Mutating a helical minibinder against an SgcJ/EcaC family oxidoreductase

A tryptophan stands out among the leucines, alanines and arginines of a helical stretch on the target, an SgcJ/EcaC family oxidoreductase from a Myxococcales bacterium. A 75-residue minibinder lays its two helices against this stretch. All structures and binding effects here are model predictions, and experiments might show otherwise.

Target sequence: MGDPGHDLAALVRRFNDAFNRVDLDAVIDLFAVDAIYVTLEGRVRRGRAAIRRELAPQFRGVFGRLTFEELDLAVDPTRGRVTLRWRCHHDLTAAAAGVGDELRRRAWRALYGRGAVWEGIDLLHLEGGMVVEKHTFTKALLPRARRARG

Starting binder sequence: MPRRRRRRRRRRRRERRRIIRRARRALDEVAKFYREVASEFSDPEEREKIIEKFLETVAFILRRARLMLREVEER

The predicted pose of the binder on its target:
Amino acid sequence: MGDPGHDLAALVRRFNDAFNRVDLDAVIDLFAVDAIYVTLEGRVRRGRAAIRRELAPQFRGVFGRLTFEELDLAVDPTRGRVTLRWRCHHDLTAAAAGVGDELRRRAWRALYGRGAVWEGIDLLHLEGGMVVEKHTFTKALLPRARRARG
Amino acid sequence: MPRRRRRRRRRRRRERRRIIRRARRALDEVAKFYREVASEFSDPEEREKIIEKFLETVAFILRRARLMLREVEER
């Protein structure tokens, strides 16, 4: 309870775990009401409703089942900032929620095969136990097809 | 030096062909799926939504293929 750096790291890991559980409500609950999400393409989403709409396709399986592997975590407790470096794994064989989502998933699978991978960084600003800003950056504009494990 | 340039041109040509094949397969796959499910919607409004999603998916495939081809050209 007395280590701010530990508390910030724990919050970010809970946030990442909610993504990995595919729990959009849990993710949104961890965002501040007026939070800002800046996407990898530079689009700015303000507030929980806009953030939910931006994230919803991912949670409906449009891009398959996503798992975000933590690669590194750097904490600045003085500024309330955490940098999370991740590798995202797409399982493109996992069915999507709706017929329209399934069209998009099948397109992804045809283009990338059974799986895709990319790496990125989130710069997170945390206040009062919540995510107030999330800035997403990726190493490349497009993911790579994952090589089949032999 | 000419052997290295020739090998790079061969590699680019193979990669472009691969991208085009993947795009064709993606278009075929989504068209097949759309045909399989289109008859199951009797509500005109739901049918219109699915057509819009199909068209969006076709556009997505073409955009991604274009980007992939551009990346190969810039190597």

The tryptophan is the target's Trp108, in a site that runs from Val99 to Gly113 and takes in Leu141 and Leu142 from a loop. Residues numbered 99 or higher belong to the target, and lower numbers to the binder unless marked otherwise. Each candidate is made from, and compared with, the best design so far, called the baseline.

Q: Were the binder to carry Glu74Arg, how would it fare against the baseline?

A: Likely better, so this candidate becomes the baseline. Position 74, at the end of the second helix, holds no steady contact with the target before or after, and Thr57 loses its packing on Leu103. The contacts do not explain the gain.

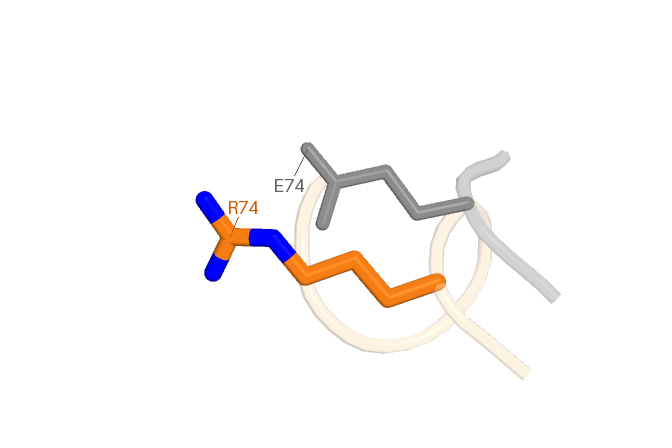
Glu74Arg, with the old side chain in gray and the new in orange; target residues are blue in close-ups, but none is near enough to appear here. In every panel, a dashed line is a polar contact in that particular model; the text follows the consensus of the predictions, so the two can differ.

Q: What does Asp28Arg do to binding?

A: It is predicted to impair binding severely and is dropped. Neither side chain at this first-helix position touches the target steadily. Thr57 regains Leu103 and Phe60 loses Leu111, shifts that hardly account for the fall. Extra positive charge on an arginine-rich helix may be unfavorable.

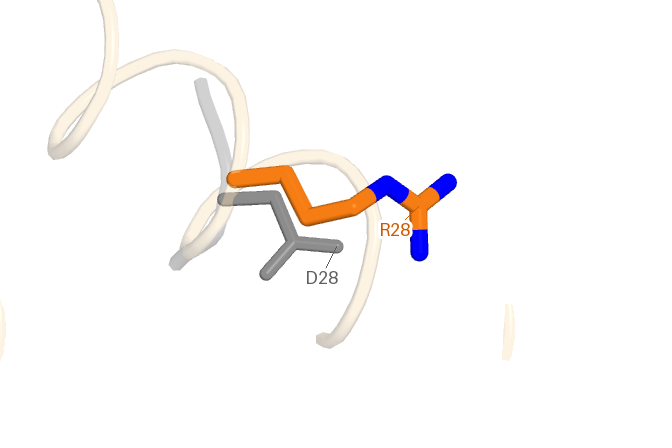
Asp28Arg, with no target residue near enough to be drawn.

Q: If we make Arg25Trp/Phe60His, do we lose affinity?

A: Yes, predicted affinity falls sharply, and the baseline stands. Arg25 only grazes Ala110, whereas Phe60, on the second helix, rests against Arg104, Ala107, Trp108 and Leu111. The candidate has no reliable pose. A smaller, polar histidine probably suits that largely nonpolar patch poorly, though the tryptophan may contribute.

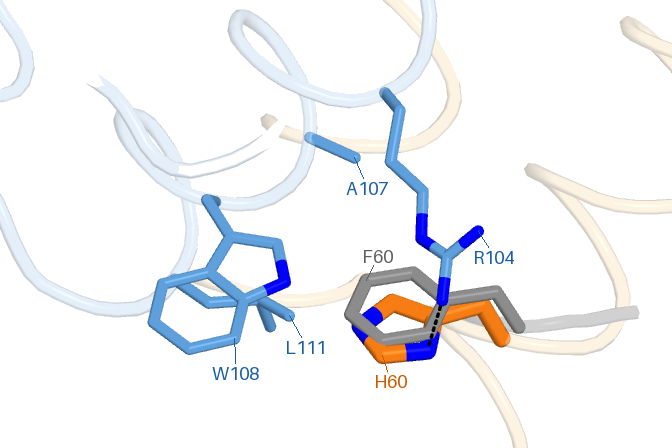
Phe60His beside the target's Arg104, Ala107, Trp108 and Leu111.

Q: How would a binder with Phe33Asn/Tyr34Phe compare with the baseline?

A: Likely far worse, so it is set aside. Phe33, on the first helix, covers Val99, Glu102, Leu103 and Arg106, while Tyr34 just brushes Leu103. The mutated binder cannot be placed with confidence. Trading a broad ring for a short amide is the likelier cause, but the two mutations are not separated.

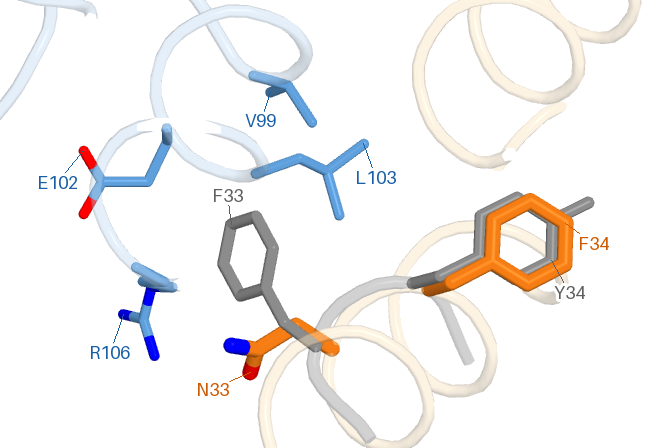
Phe33Asn/Tyr34Phe, laid onto the baseline's pose, with the target's Val99, Glu102, Leu103 and Arg106.

Q: What effect does Arg22Asp have on binding?

A: It is expected to weaken binding greatly and is not kept. Arg22, on the first helix, packs against Leu111 and hydrogen-bonds to its backbone. With aspartate, no dependable pose emerges. Backbone carbonyls near a helix end welcome a hydrogen-bond donor, so the loss of a long, donating side chain plausibly explains the result.

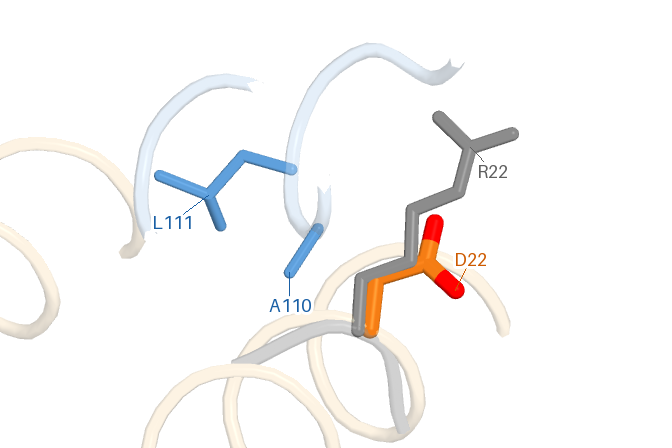
Arg22Asp beside the target's Ala110 and Leu111.

Q: Does Met68Leu cost us affinity?

A: Yes, the model predicts a steep loss, and methionine stays. Met68, late in the second helix, lies against Tyr112 and Leu142, while the leucine version has no trustworthy pose. Both residues are hydrophobic, so shape seems to matter: a flexible, unbranched chain may reach where a branched one cannot.

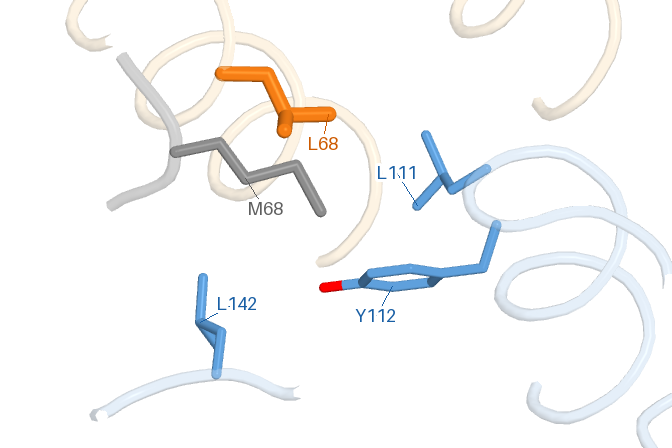
Met68Leu beside the target's Leu111, Tyr112 and Leu142.

Q: Were the binder to carry Val30Ile/Glu56Leu, how would it fare?

A: Likely far worse, leaving the baseline unchanged. Ile30 sits on Ala107 as Val30 does, Leu56 gives up the glutamate's faint touch on Arg104, and Phe60 slips off Leu111. Crowding at Ala107 or the loss of an acid near Arg104 could be responsible, but these small shifts do not settle it.

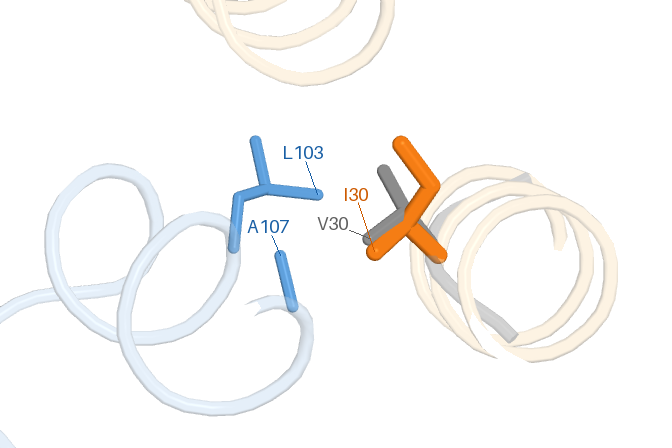
Val30Ile beside the target's Leu103 and Ala107.

Q: What does Phe54Tyr/Arg64Leu do to binding?

A: It is predicted to enhance binding, and both mutations enter the baseline. Tyr54 keeps the phenylalanine's packing on Leu103. Farther along the second helix, Leu64 retains the arginine's contacts with Leu111 and Leu142 and adds Trp108. Thr57 returns to Leu103, and Phe60 leaves Leu111, so that contact appears dispensable. Leucine plausibly suits this hydrophobic cluster better than a charged residue, though neither mutation is tested alone.

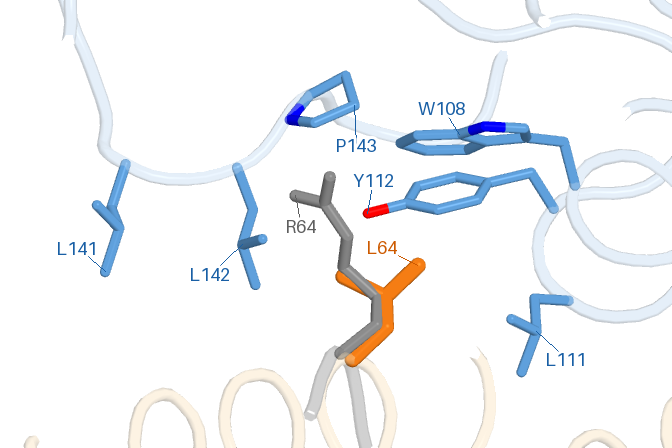
Arg64Leu among the target's Trp108, Leu111, Tyr112, Leu141, Leu142 and Pro143.

Q: If we make Arg24Pro/Lys53Ser/Glu56Asp, do we lose affinity?

A: No, we are predicted to gain it, and all three are carried forward. Position 24 has no steady target contact either way. Lys53 packs on Gly100, whereas Ser53 only skims Gly100 and Leu103, and Asp56 grazes Arg104 as the glutamate does. Met68 picks up Leu111 and Val37 loses Val99. Shedding two positive charges may help against an arginine-bearing site, but the contacts single out no cause.

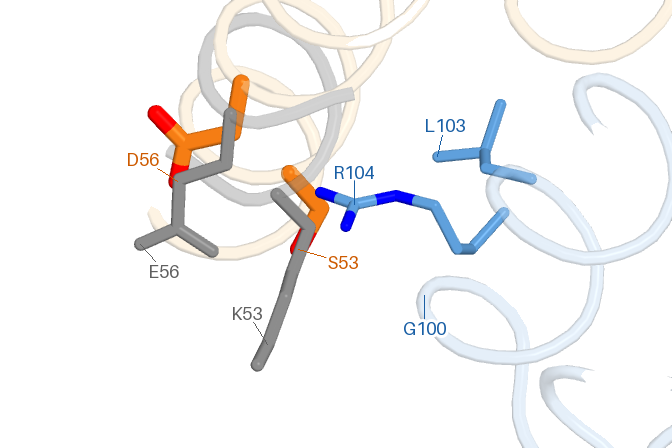
Lys53Ser/Glu56Asp beside the target's Gly100, Leu103 and Arg104.

Q: How would Tyr54Leu/Thr57Tyr fare against the baseline?

A: Likely far worse, and neither is adopted. In this baseline Tyr54 has only a light touch on Leu103, while Thr57 packs against it. The candidate finds no convincing pose. Tyrosine may be too large for the threonine's place, or losing the ring at 54 may disturb the binder's own packing.

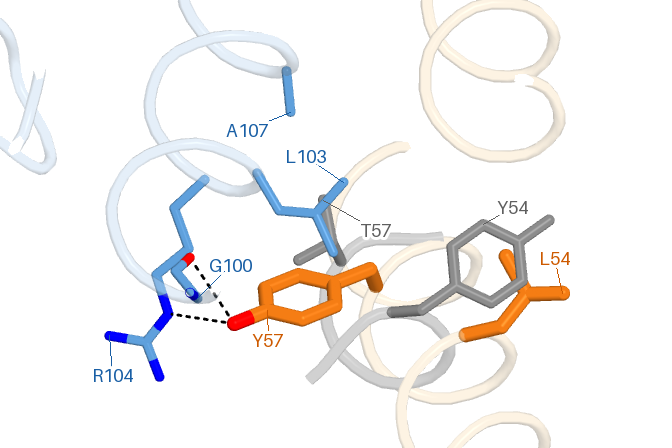
Tyr54Leu/Thr57Tyr beside the target's Gly100, Leu103, Arg104 and Ala107.

Q: How does Arg22Ala/Phe60Val/Met68Ile affect binding?

A: It is computed to impair binding severely and is discarded. Ala22 still touches Leu111 but lacks the arginine's hydrogen bonds, which in this baseline reach the backbone of both Leu111 and Tyr112. Val60 keeps Arg104 but loses Ala107 and Trp108, and Ile68 keeps Tyr112 but loses Leu111 and Leu142. Val37 regains Val99, which apparently cannot make up for three shortened side chains.

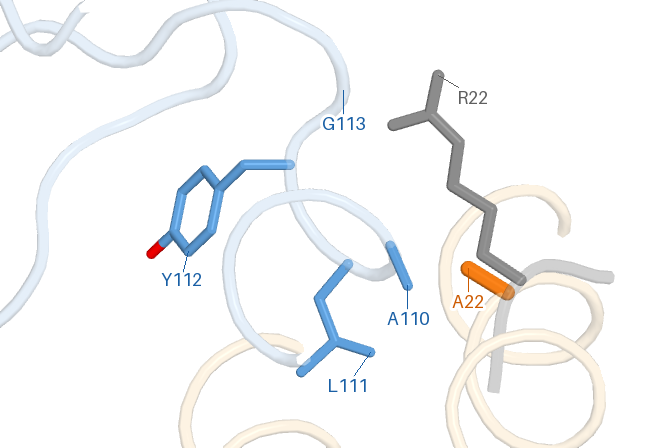
Arg22Ala beside the target's Ala110, Leu111, Tyr112 and Gly113.

Q: Do we give up affinity with Glu29Gln/Phe60Tyr/Met68Phe?

A: Yes, a great deal by prediction, so the baseline holds. Glu29 is marginal, just reaching Ala110, but Phe60 and Met68 between them cover Trp108 and its neighbors. The model cannot settle on a pose. An added hydroxyl at 60 or a rigid ring at 68 could spoil a close fit.

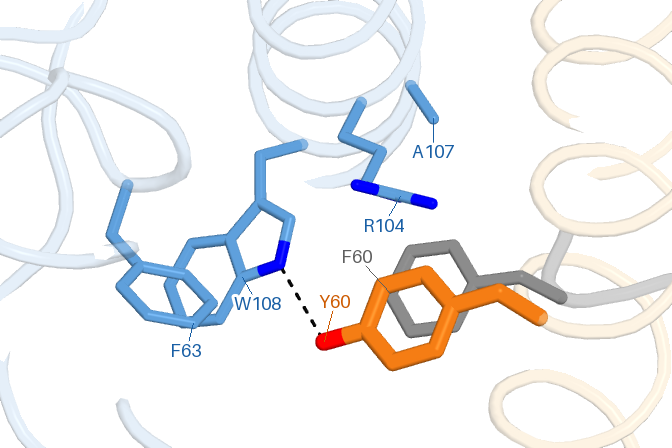
Phe60Tyr beside the target's Phe63, Arg104, Ala107 and Trp108.

Q: Were the binder to carry Phe33Leu, how would it fare?

A: Likely worse, so phenylalanine stays. Leu33 preserves the packing on Glu102 and Leu103 but no longer reaches Arg106. The ring's greater span, and perhaps its attraction to the arginine's charge, seems to count for something beyond hydrophobicity.

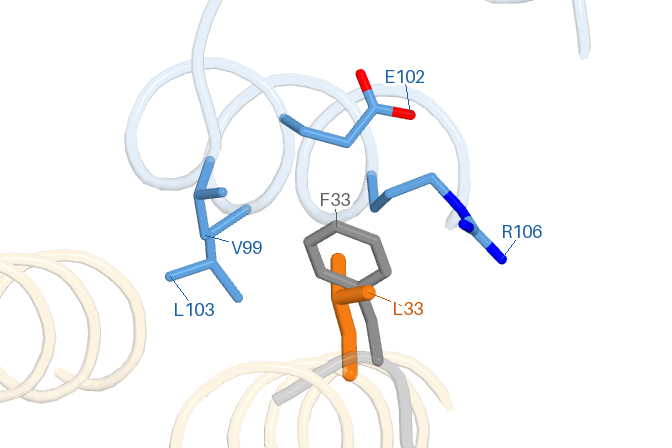
Phe33Leu beside the target's Val99, Glu102, Leu103 and Arg106.

Q: What does Glu29Gln/Ile61Phe/Ala65Ile do to binding?

A: It is expected to damage binding badly and is left behind. Ile61 packs on Ala107, while Glu29 and Ala65 lightly touch Ala110 and Leu111, respectively. No credible pose remains. Enlarging two second-helix side chains that face the target may push the helices apart, though the blame cannot be apportioned.

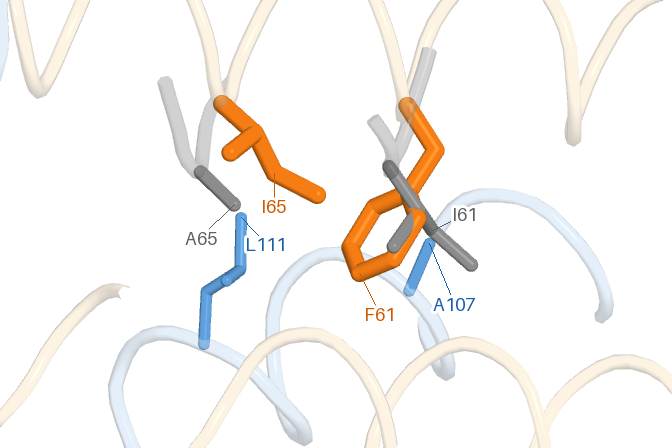
Ile61Phe/Ala65Ile beside the target's Ala107 and Leu111.

Q: If we make Phe60Gln/Leu67Ile/Met68Leu, do we lose affinity?

A: Yes, predicted affinity drops steeply, and the candidate is dropped. Glutamine replaces the ring against Ala107 and Trp108, and Leu67 has only slight contact with Leu141 and Leu142 to lose. The pose becomes uncertain. Met68Leu alone has a similar effect on an earlier baseline, so it may be enough here too.

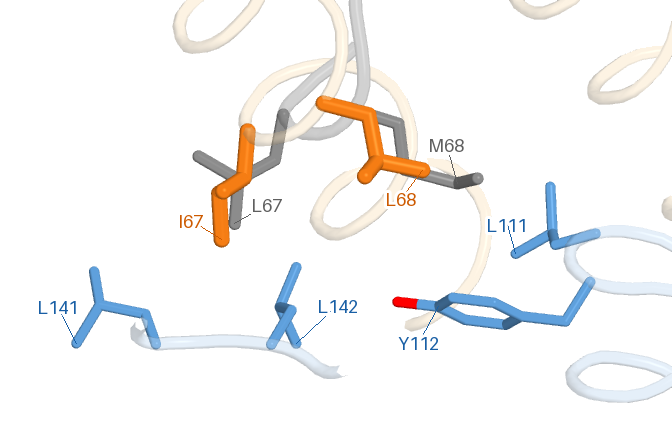
Leu67Ile/Met68Leu beside the target's Leu111, Tyr112, Leu141 and Leu142.

Q: How would a binder with Ala26Trp/Phe60Tyr compare with the baseline?

A: Likely far worse, so it is not retained. Ala26, on the first helix, lies against Leu111, and Phe60 against Arg104, Ala107 and Trp108. The candidate has no well-defined placement. There may be no room for tryptophan where an alanine already touches, but tyrosine at 60 could also be at fault.

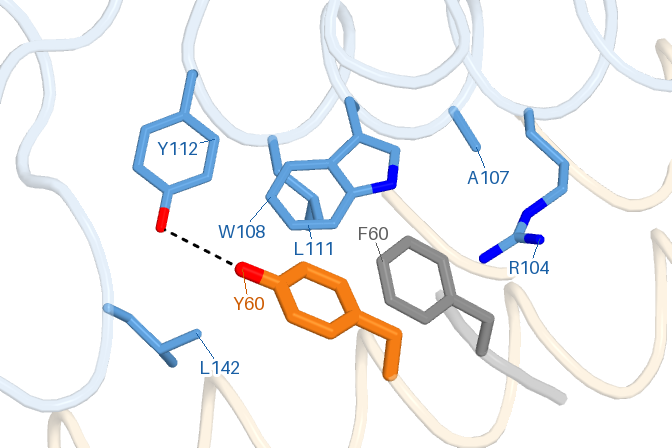
Phe60Tyr with the target's Arg104, Ala107, Trp108, Leu111, Tyr112 and Leu142.

Q: What effect does Arg22Ile/Ala23Asn/Arg74Met have on binding?

A: It is predicted to weaken binding greatly, and the baseline remains. Of the three original residues, only Arg22 engages the target closely, since Ala23 merely brushes Leu111 and Arg74 has no steady contact. No reliable pose is found. Isoleucine cannot supply the arginine's hydrogen bonds, a likely cause, although the candidate also removes the arginine gained at 74.

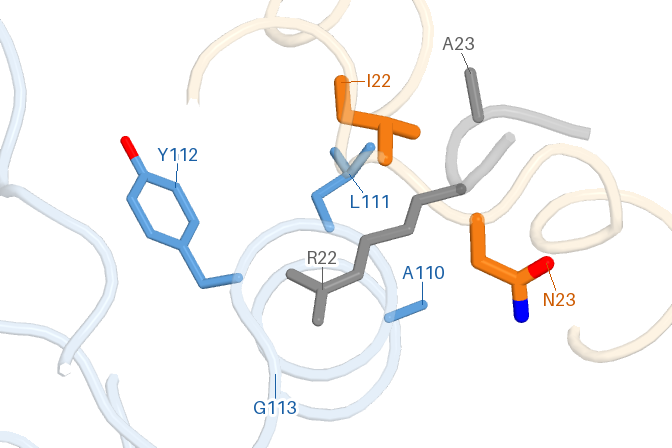
Arg22Ile/Ala23Asn, laid onto the baseline's pose, with the target's Ala110, Leu111, Tyr112 and Gly113.

Q: Does Arg22Glu/Tyr34Asp cost us affinity?

A: Yes, the computed loss is large, and neither mutation is kept. Glutamate is longer than the aspartate tried at 22, yet no better a donor to the backbone of Leu111 and Tyr112. Asp34 also puts a charge where tyrosine skims Leu103. The binder again lacks a dependable pose, and either change could contribute.

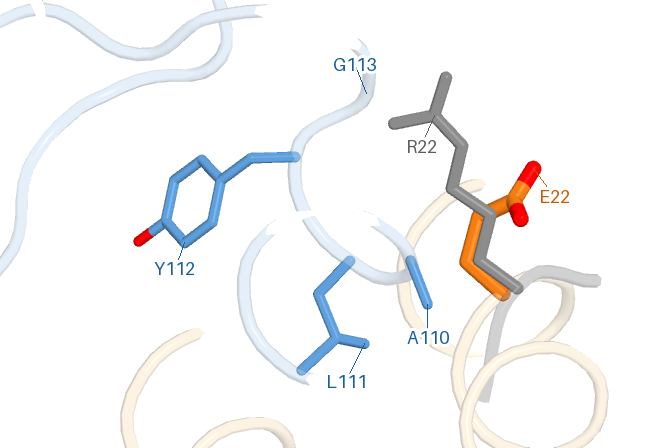
Arg22Glu beside the target's Ala110, Leu111, Tyr112 and Gly113.

Q: Were the binder to carry Phe60Asp, how would it fare?

A: Likely far worse, so phenylalanine is retained. Asp60 forms a salt bridge with Arg104 but gives up the ring's packing on Arg104, Ala107 and Trp108. This single mutation suggests that covering the patch is worth much more than pairing with the charge beside it.

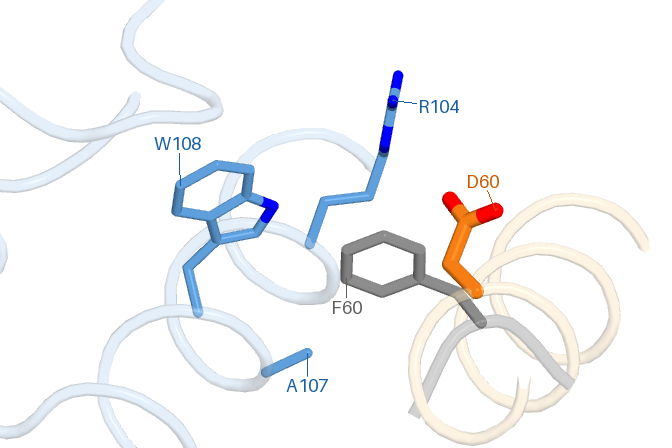
Phe60Asp beside the target's Arg104, Ala107 and Trp108.

The best design overall carries Arg24Pro/Lys53Ser/Phe54Tyr/Glu56Asp/Arg64Leu/Glu74Arg. It is predicted to bind far better than the starting binder, and its interface is modelled with confidence.

Final binder sequence: MPRRRRRRRRRRRRERRRIIRRAPRALDEVAKFYREVASEFSDPEEREKIIESYLDTVAFILRLARLMLREVERR

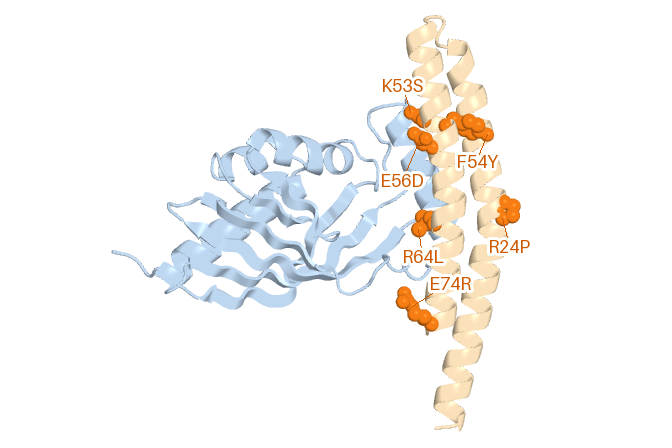
The whole final complex, with the target in pale blue, the binder in pale orange and side chains that differ from the start as orange spheres.

For this target, the predictions favor closely fitted hydrophobic side chains along the helix, with a hydrogen-bond donor at its end. Single mutations support arginine at 22 for the backbone of Leu111 and Tyr112, phenylalanine at 33 across Glu102, Leu103 and Arg106, phenylalanine at 60 over Arg104, Ala107 and Trp108, and flexible methionine at 68 against Leu111, Tyr112 and Leu142. Leucine at 64 appears to suit Trp108, Leu111 and Leu142, though it arrives with a second mutation. Ala26, Val30, Thr57 and Ile61 fill in along the helix, Phe41 and Ile50 cover Val99, and Glu71 rests on Leu141 and Leu142.

The predictions weigh against acids at 22 and 60, and against leucine as a stand-in at 33 or 68. Extra bulk at 26, 30, 57, 61 or 65 also looks risky, although that evidence comes only from combined mutations. Positions without steady contact deserve care too, since arginine is favored at 74 and strongly disfavored at 28 for reasons the interface does not reveal.